# Nanobody replacements against glycine cleavage system H protein

The target is glycine cleavage system H protein from Crossiella: MFVDFQTLRFTRDHTWVRHRGDTLRVGLTDVLTRGLTDLVEVGLPPLGGDVHLLAPCGFLATRTWFGDLFAPMSGLVVERNERLFDDPGLIVRDPYDTGWLFEIRTTGDPLLDTLDGADYLELVSQVP

The starting nanobody binder, numbered sequentially along its chain: DVQLVESGGGLVQPGGSLRLSCAASGFTVSSYQIGWFRQAPGKEREFIGAIFVVGQTIYYEVSEKGRFTISRDNSKNTLYLQMNSLRPEDTAVYYCAAHDSSMPLSLELYWGQGTLVTVSS

In silico complex, binder last:
């Protein structure tokens, strides 16, 4: 698996965050997406809406499972990946690039409750 | 222990209506999302829609054109599926399922036993 973990921050909910100028791009890690065998729909927060740290802001659903999409930090939704409406499978095929979800602009400390790549890898290791 | 019990299934004519109930126990609804799936004979199980903890309701294409409405009564820990304008292709076993929001890493759901809906003329 190729991932440039030095440029990403992560959450315990298996989201990654990448700085893009004054905004933050949000996506899902392959740790989560490899278990999403047939995504049928993704619900994203509305453009211009607020999201709140570690609160539900959307959803993921497969043929046999559903769950919340959690925001990695508080902020204003300024962009959404519109390709996911027609091709939610991008999330699974290319989670760290074209499978991104949405971008936010935050007024708080974007790194307060996030993990760097080393800490995230420790969290998701199979046996400690 | 988490338990989900569906009820309200039965035989109904095309164009009819039916309301399914899902009684939940062993958890507070504030900690779980609850939704409906169905499985028609010989087909894979499919997602209908769900209510999330904050009261947001999501519907999929299978619920088509607003024929199905999901609601919740928090005081009774019960989820409902109101089905209107039923068609023969809505014949299926309908399942209630719940996901624990406090465990976002889990890809498992709690499932009920299902209730059969038959739509036939």
């Amino acid at each position: 698996m190729f991932v440039d973990f030095q440029t990403l921050r992560f959450t315990r909910d298996h989201t990654w965050v990448r700085h893009r100028g004054d905004t933050l791009r949000v996506g899902l890690t392959d740790v989560l997406t490899r278990g999403l065998t047939d995504l049928v729909e993704v619900g994203l927060p509305p453009l211009g809406g607020d999201v709140h740290l570690l609160a539900p802001c959307g959803f993921l659903a497969t043929r046999t499972w559903f769950g919340d999409l959690f925001a990695p930090m508080s902020g204003l939704v300024v962009e959404r990946n519109e390709r996911l409406f027609d091709d939610p499978g991008l999330i699974v095929r290319d989670p760290y690039d074209t499978g991104w979800l949405f971008e936010i602009r935050t007024t708080g400390d974007p790194l307060l409750d996030t993990l760097d790549g080393a800490d995230y890898l420790e969290l998701v290791s199979q046996v400690p | 222990d988490v338990q989900l019990v569906e009820s309200g299934g039965g035989l109904v004519q095309p164009g009819g209506s039916l309301r399914l109930s899902c009684a939940a126990s062993g958890f507070t609804v504030s900690s779980y999302q609850i939704g409906w799936f169905r499985q028609a004979p010989g087909k894979e199980r499919e997602f209908i829609g769900a209510i999330f903890v904050v009261g947001q309701t999501i519907y999929y294409e299978v619920s088509e054109k607003g024929r199905f409405t999901i609601s919740r009564d928090n005081s009774k820990n019960t989820l409902y599926l109101q089905m209107n304008s039923l068609r023969p292709e809505d014949t299926a076993v309908y399942y209630c399922a719940a996901h624990d929001s406090s465990m976002p890493l889990s890809l498992e759901l709690y499932w009920g036993q299902g209730t059969l809906v038959t739509v036939s003329s």

All structures and outcomes here are computed rather than measured, and real binding may differ.

## The three binding loops

Q: Does the I58F+L109F design lose affinity for the target?

A: No, predicted affinity is preserved. In CDR2, Ile58 touches only target Phe59, while the larger phenylalanine also reaches target Val40, Glu41 and Ala61. CDR3 position 109 keeps its contacts with target Trp65 and Phe66. The start remains the parent sequence, the best so far, which only an improvement replaces.

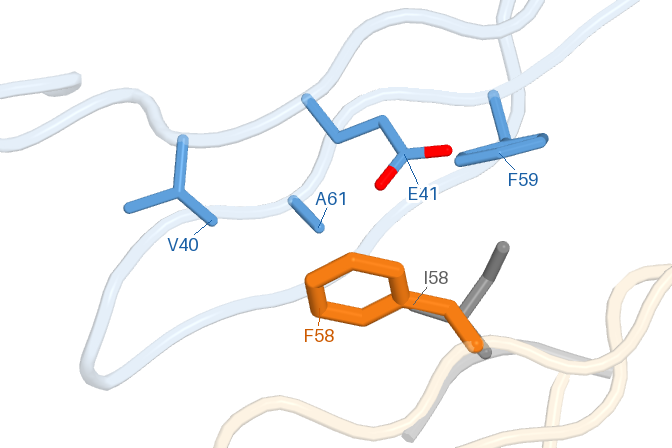
I58F near target Val40, Glu41, Phe59 and Ala61, with the old binder laid onto the new pose (old side chain gray, new orange, target blue). Dashes in these pictures mark polar contacts in a single prediction; some don't hold up in repeat predictions, and the text doesn't count them.

Q: Up, down or flat: how does M103R affect binding?

A: Flat, in the prediction. Neither methionine nor arginine at this CDR3 position touches the target steadily, which may explain why the added charge matters little.

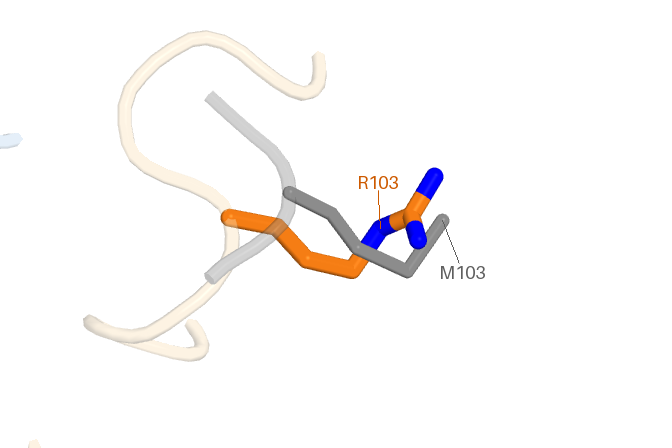
M103R, with no target residue close enough to draw.

Q: Should the L107M design bind worse than the parent sequence?

A: No, it is expected to bind about equally. CDR3 Leu107 lies against target Leu32, Gly35 and Trp65. Methionine, also hydrophobic, keeps the last two contacts, which appears sufficient.

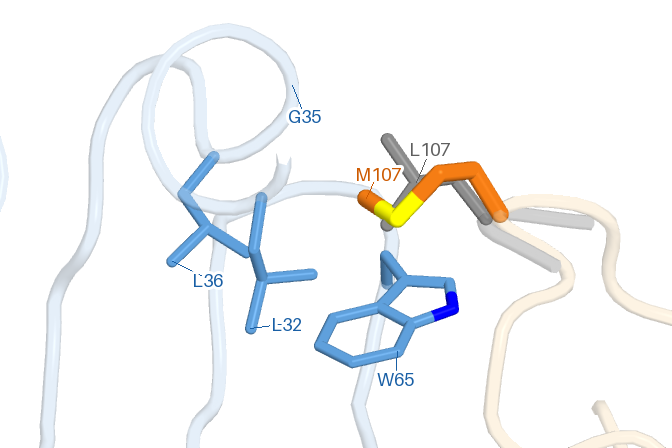
L107M with target Leu32, Gly35, Leu36 and Trp65.

Q: Is G35I+F52N+S106W harmful or helpful to the complex?

A: Very harmful, as modelled, leaving no reliable binding arrangement. In the parent sequence, CDR2 Phe52 rests on target Phe59, while CDR1 Gly35 and CDR3 Ser106 graze target Phe66 and Trp65, respectively. Added bulk or the lost aromatic contact could be responsible.

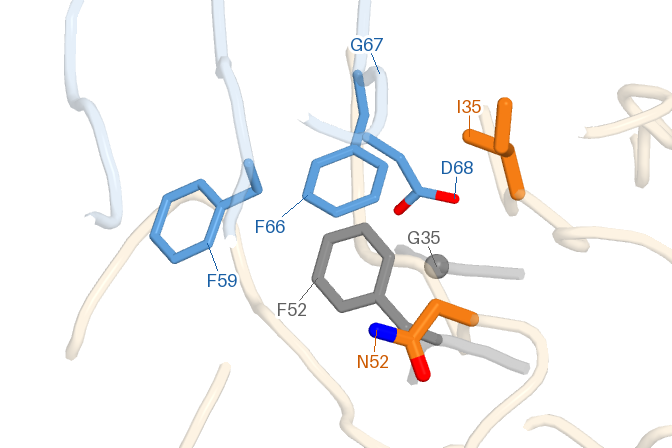
F52N and G35I with target Phe59, Phe66, Gly67 and Asp68.

Q: Does G35D+I58P undermine what the parent sequence does well?

A: Yes, predicted binding is far worse, and the binder's placement becomes uncertain. Aspartate may bury a charge beside target Phe66, while proline may distort the CDR2 strand that meets target Phe59.

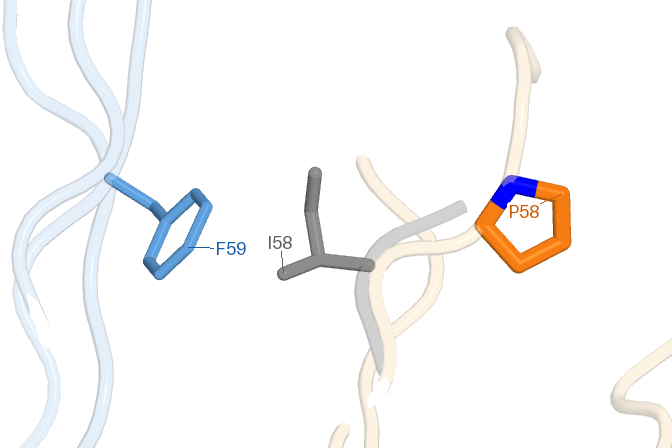
I58P near target Phe59, with the variant laid onto the earlier design's pose.

## CDR3 and the edges of the interface

Q: Does the Y32W+M103R+L105G design lose affinity?

A: No, it gains predicted affinity and becomes the parent sequence. CDR3 Leu105 lies against target Arg12 and His14, whereas glycine only brushes target Asp13 and His14. Binder Arg103 now grazes target Phe70, and CDR1 position 32 makes no lasting contact either way.

Elsewhere, binder Val54 gains contact with target Cys57 and Gly58, and binder His99 hydrogen-bonds to target Asp68. Glycine may let the loop settle differently, but no single replacement can be credited.

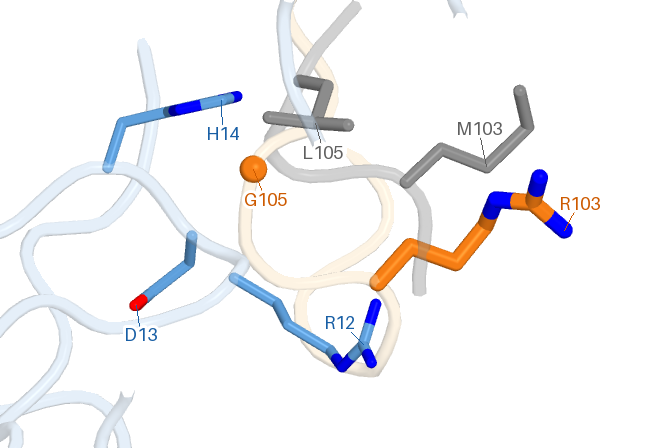
L105G and M103R with target Arg12, Asp13 and His14.

Q: Does binding go up, down or stay flat with G105S+L109Q?

A: Far down, by prediction, with no dependable pose. Polar glutamine replaces a leucine that sits against target Trp65, plausibly costing hydrophobic packing. Serine may also restrict CDR3 near target Asp13 and His14.

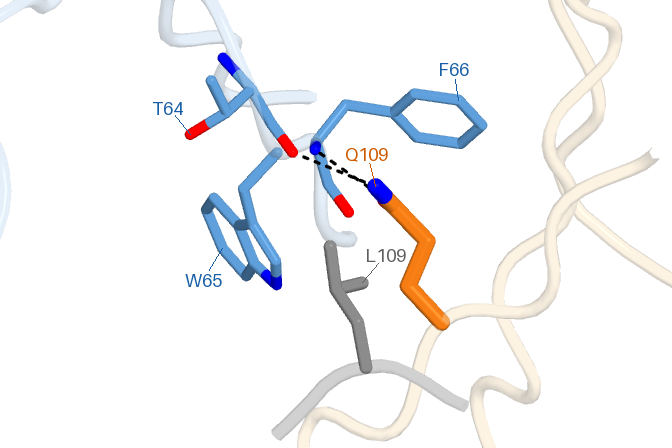
L109Q with target Thr64, Trp65 and Phe66.

Q: Should S101M+P104V bind worse than the parent sequence?

A: Yes, far worse in the model, which cannot place it reliably. In CDR3, Ser101 hydrogen-bonds to target Asp68, and Pro104 nestles against target Asp13 and Phe70. Methionine lacks the hydroxyl and valine the loop-stiffening ring, so either loss could matter.

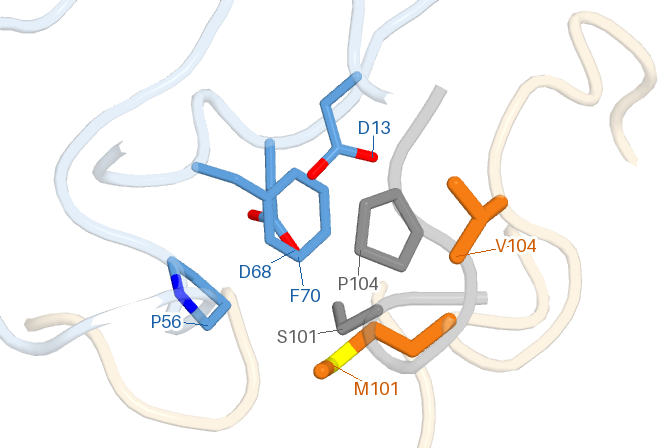
P104V and S101M with target Asp13, Pro56, Asp68 and Phe70.

Q: Is Q56M harmful or helpful?

A: Neither; it is predicted to be roughly neutral. CDR2 Gln56 only skims target Phe59 and methionine finds no steady partner, suggesting that this side chain contributes little.

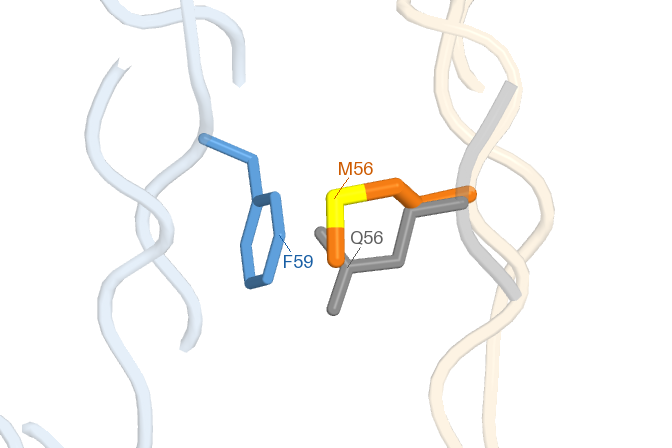
Q56M with target Phe59.

Q: Does Q56G+H99Y undermine the parent sequence's hold on the target?

A: No, it improves predicted binding, and both replacements are carried forward. CDR3 His99 contacts target Phe66 and Gly67 and hydrogen-bonds to Asp68. Tyrosine gives up that bond but spreads across target Trp65, Phe66, Gly67, Asp68 and Phe70. Its larger ring probably suits this aromatic patch, although binder Gly56, with no steady contact, could contribute through loop shape.

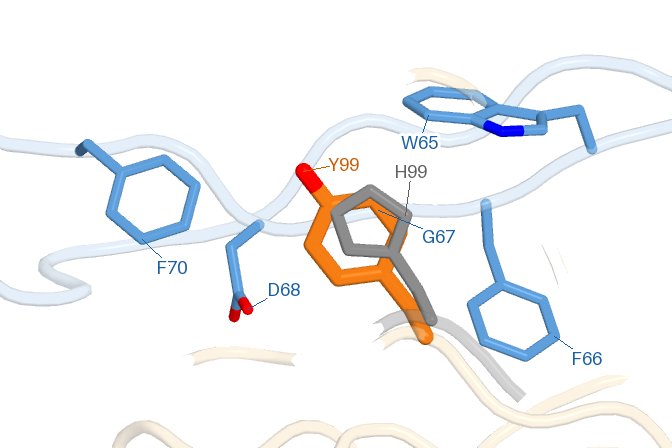
H99Y with target Trp65, Phe66, Gly67, Asp68 and Phe70.

Q: Does the L109Y design lose affinity?

A: Yes, predicted affinity falls sharply, and no trustworthy pose emerges. Binder Leu109 fits against target Trp65 and Phe66, where a rigid ring with a polar tip may be hard to accommodate.

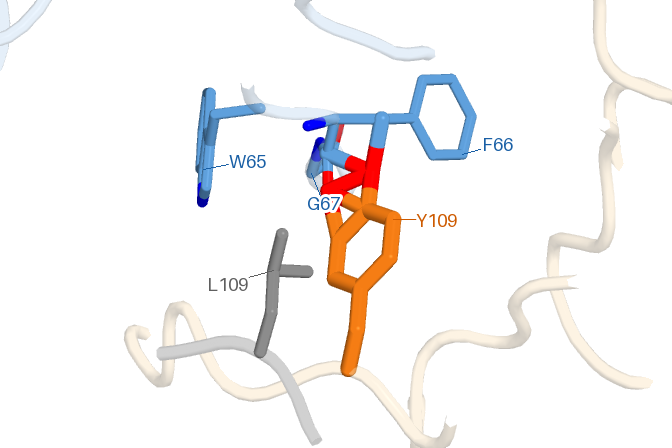
L109Y with target Trp65, Phe66 and Gly67.

Q: Up, down or flat: what does L107G do to binding?

A: Down, as computed. Glycine keeps the backbone hydrogen bond to target Trp65 but loses leucine's packing against target Leu32, Gly35 and Trp65. Since methionine is tolerated in an earlier design, hydrophobic bulk seems to be what counts.

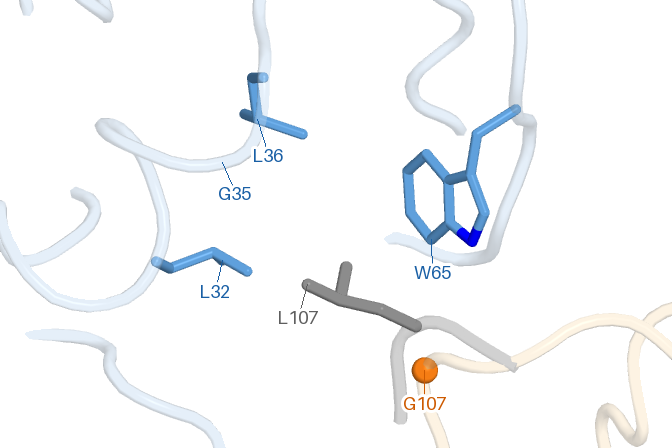
L107G with target Leu32, Gly35, Leu36 and Trp65.

Q: Should the Y59K design bind worse than the parent sequence?

A: No, expected binding is about the same. CDR2 Tyr59 leans on target Glu41, while lysine makes no stable contact despite its complementary charge. The tyrosine's contact therefore looks dispensable.

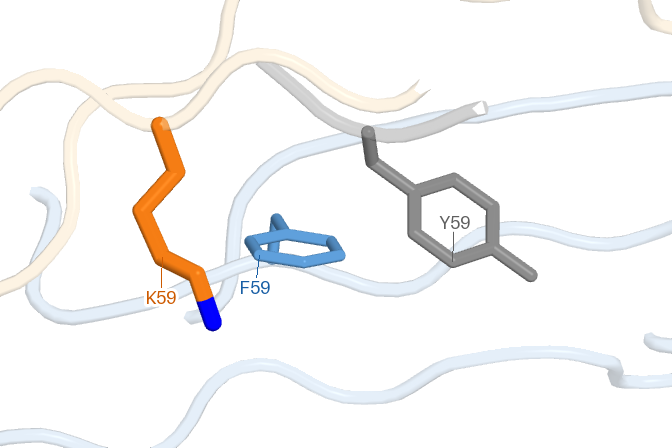
Y59K near target Phe59, with the old binder laid onto the new pose.

Q: Is I34M+G105M harmful or helpful to the complex?

A: Harmful, the prediction says. CDR1 position 34 grazes target Phe66 before and after, while binder Met105 presses on target Asp13 and Leu32, which glycine hardly reaches. These contacts do not explain the decline.

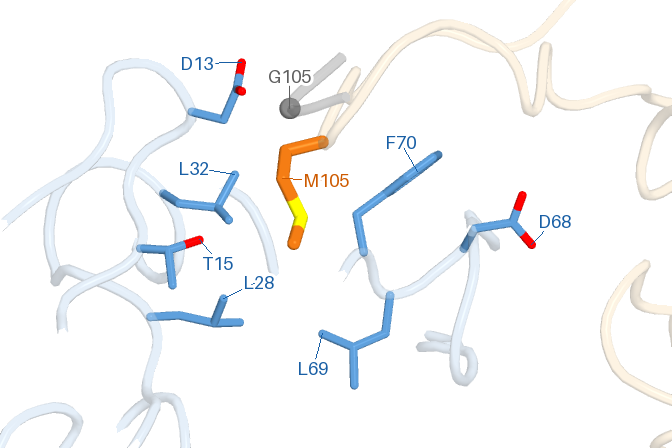
G105M with target Asp13, Thr15, Leu28, Leu32, Asp68, Leu69 and Phe70.

## Around target Phe66

Q: Does A97D undermine what the parent sequence does well?

A: Yes, modelled binding suffers severely. At the base of CDR3, alanine and aspartate both sit against target Phe66. Burying a carboxylate beside that nonpolar ring is probably costly, and a new salt bridge from binder Glu61 to target Arg63 does not compensate.

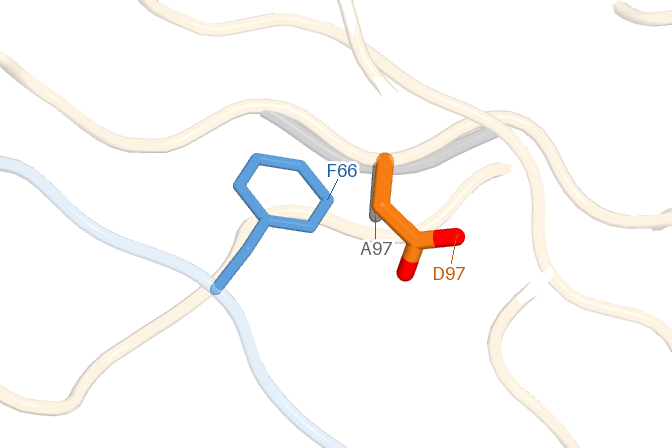
A97D with target Phe66.

Q: Does the design with L109F alone lose affinity?

A: Yes, much predicted affinity is lost, and the pose is unresolved. Phenylalanine here is tolerated against target Trp65 and Phe66 in the earlier I58F+L109F design, so context matters. Binder Tyr99 now touches those same residues and may leave less room.

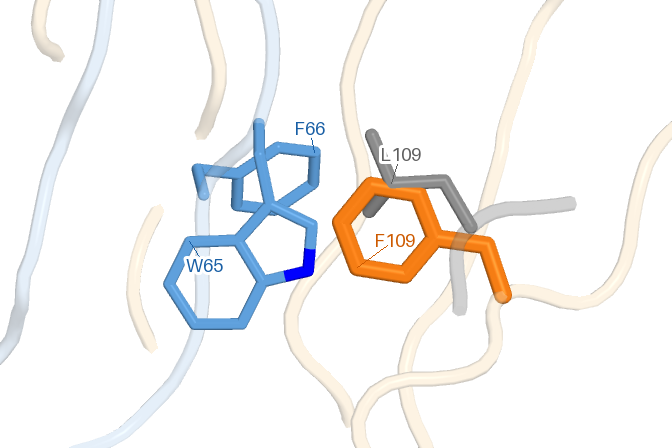
L109F with target Trp65 and Phe66.

Q: Up, down or flat: how does Q33S affect binding?

A: Far up, in the prediction, making this the parent sequence. CDR1 Gln33 lies against target Phe66, Gly67 and Asp68 and hydrogen-bonds to the last. Serine keeps just that bond and the Phe66 contact, while binder Ala97 loses its packing on the same ring. The shorter side chain may supply the hydrogen bond with less crowding and less motion to freeze on binding.

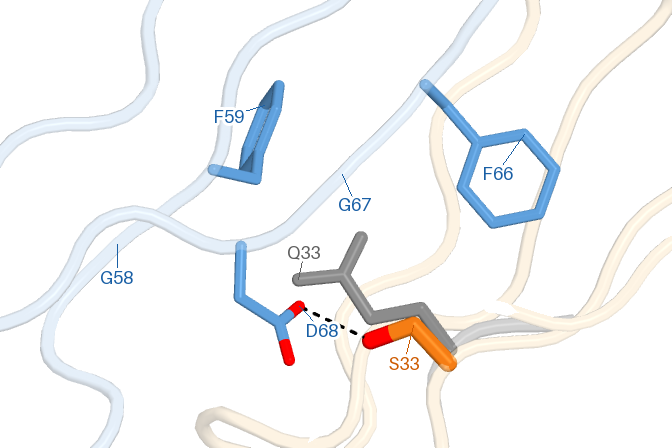
Q33S with target Gly58, Phe59, Phe66, Gly67 and Asp68.

Q: Does S33G+I34R+F52V undermine the parent sequence's fit?

A: Yes, computed binding is far worse. Glycine removes the hydrogen bond to target Asp68, and valine keeps contact with target Phe59 but not Phe66. Arginine, like isoleucine, scarcely meets target Phe66, but could disturb the nanobody's core, where this position usually points. Any of the three may contribute.

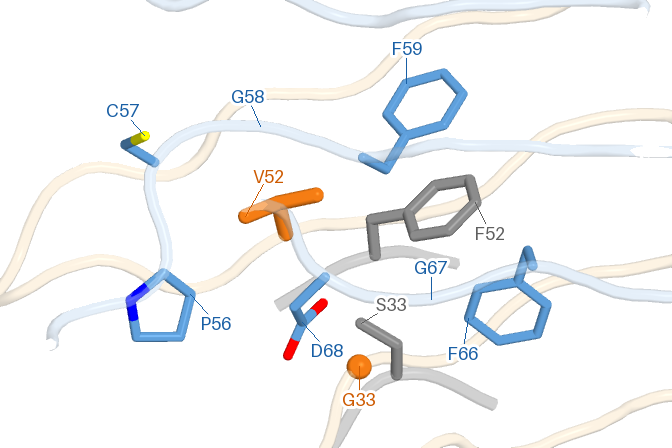
F52V and S33G with target Pro56, Cys57, Gly58, Phe59, Phe66, Gly67 and Asp68.

## The whole interface

The best design carries Y32W+Q33S+Q56G+H99Y+M103R+L105G and is predicted to bind far better than the start, with a confidently modelled interface: DVQLVESGGGLVQPGGSLRLSCAASGFTVSSWSIGWFRQAPGKEREFIGAIFVVGGTIYYEVSEKGRFTISRDNSKNTLYLQMNSLRPEDTAVYYCAAYDSSRPGSLELYWGQGTLVTVSS

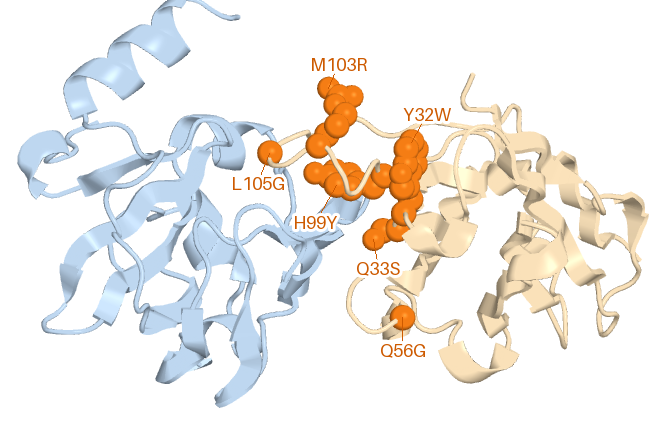
The final complex, with the target pale blue, the binder pale orange and side chains that differ from the start as orange spheres.

The predictions favor a binder that covers target Trp65 and Phe66 with well-fitted hydrophobic side chains: tyrosine at 99, leucine or perhaps methionine at 107, and leucine at 109. Binder Phe52 spans target Phe59 and Phe66, and binder Pro104 meets target Phe70. Binder Phe37, Phe47 and Ala50 also surround target Phe66, though no replacement tests them.

Beside that patch, the predictions favor small hydrogen-bond donors for target Asp68, most clearly binder Ser33 and probably Ser101. Glycine appears to suit binder positions 35 and 105, on the evidence of combined replacements only, while 56, 59 and 103 tolerate change. The predictions argue against a negative charge at 97, removing the side chain at 107, and polar or aromatic residues at 109, the aromatic ones at least once Tyr99 is present.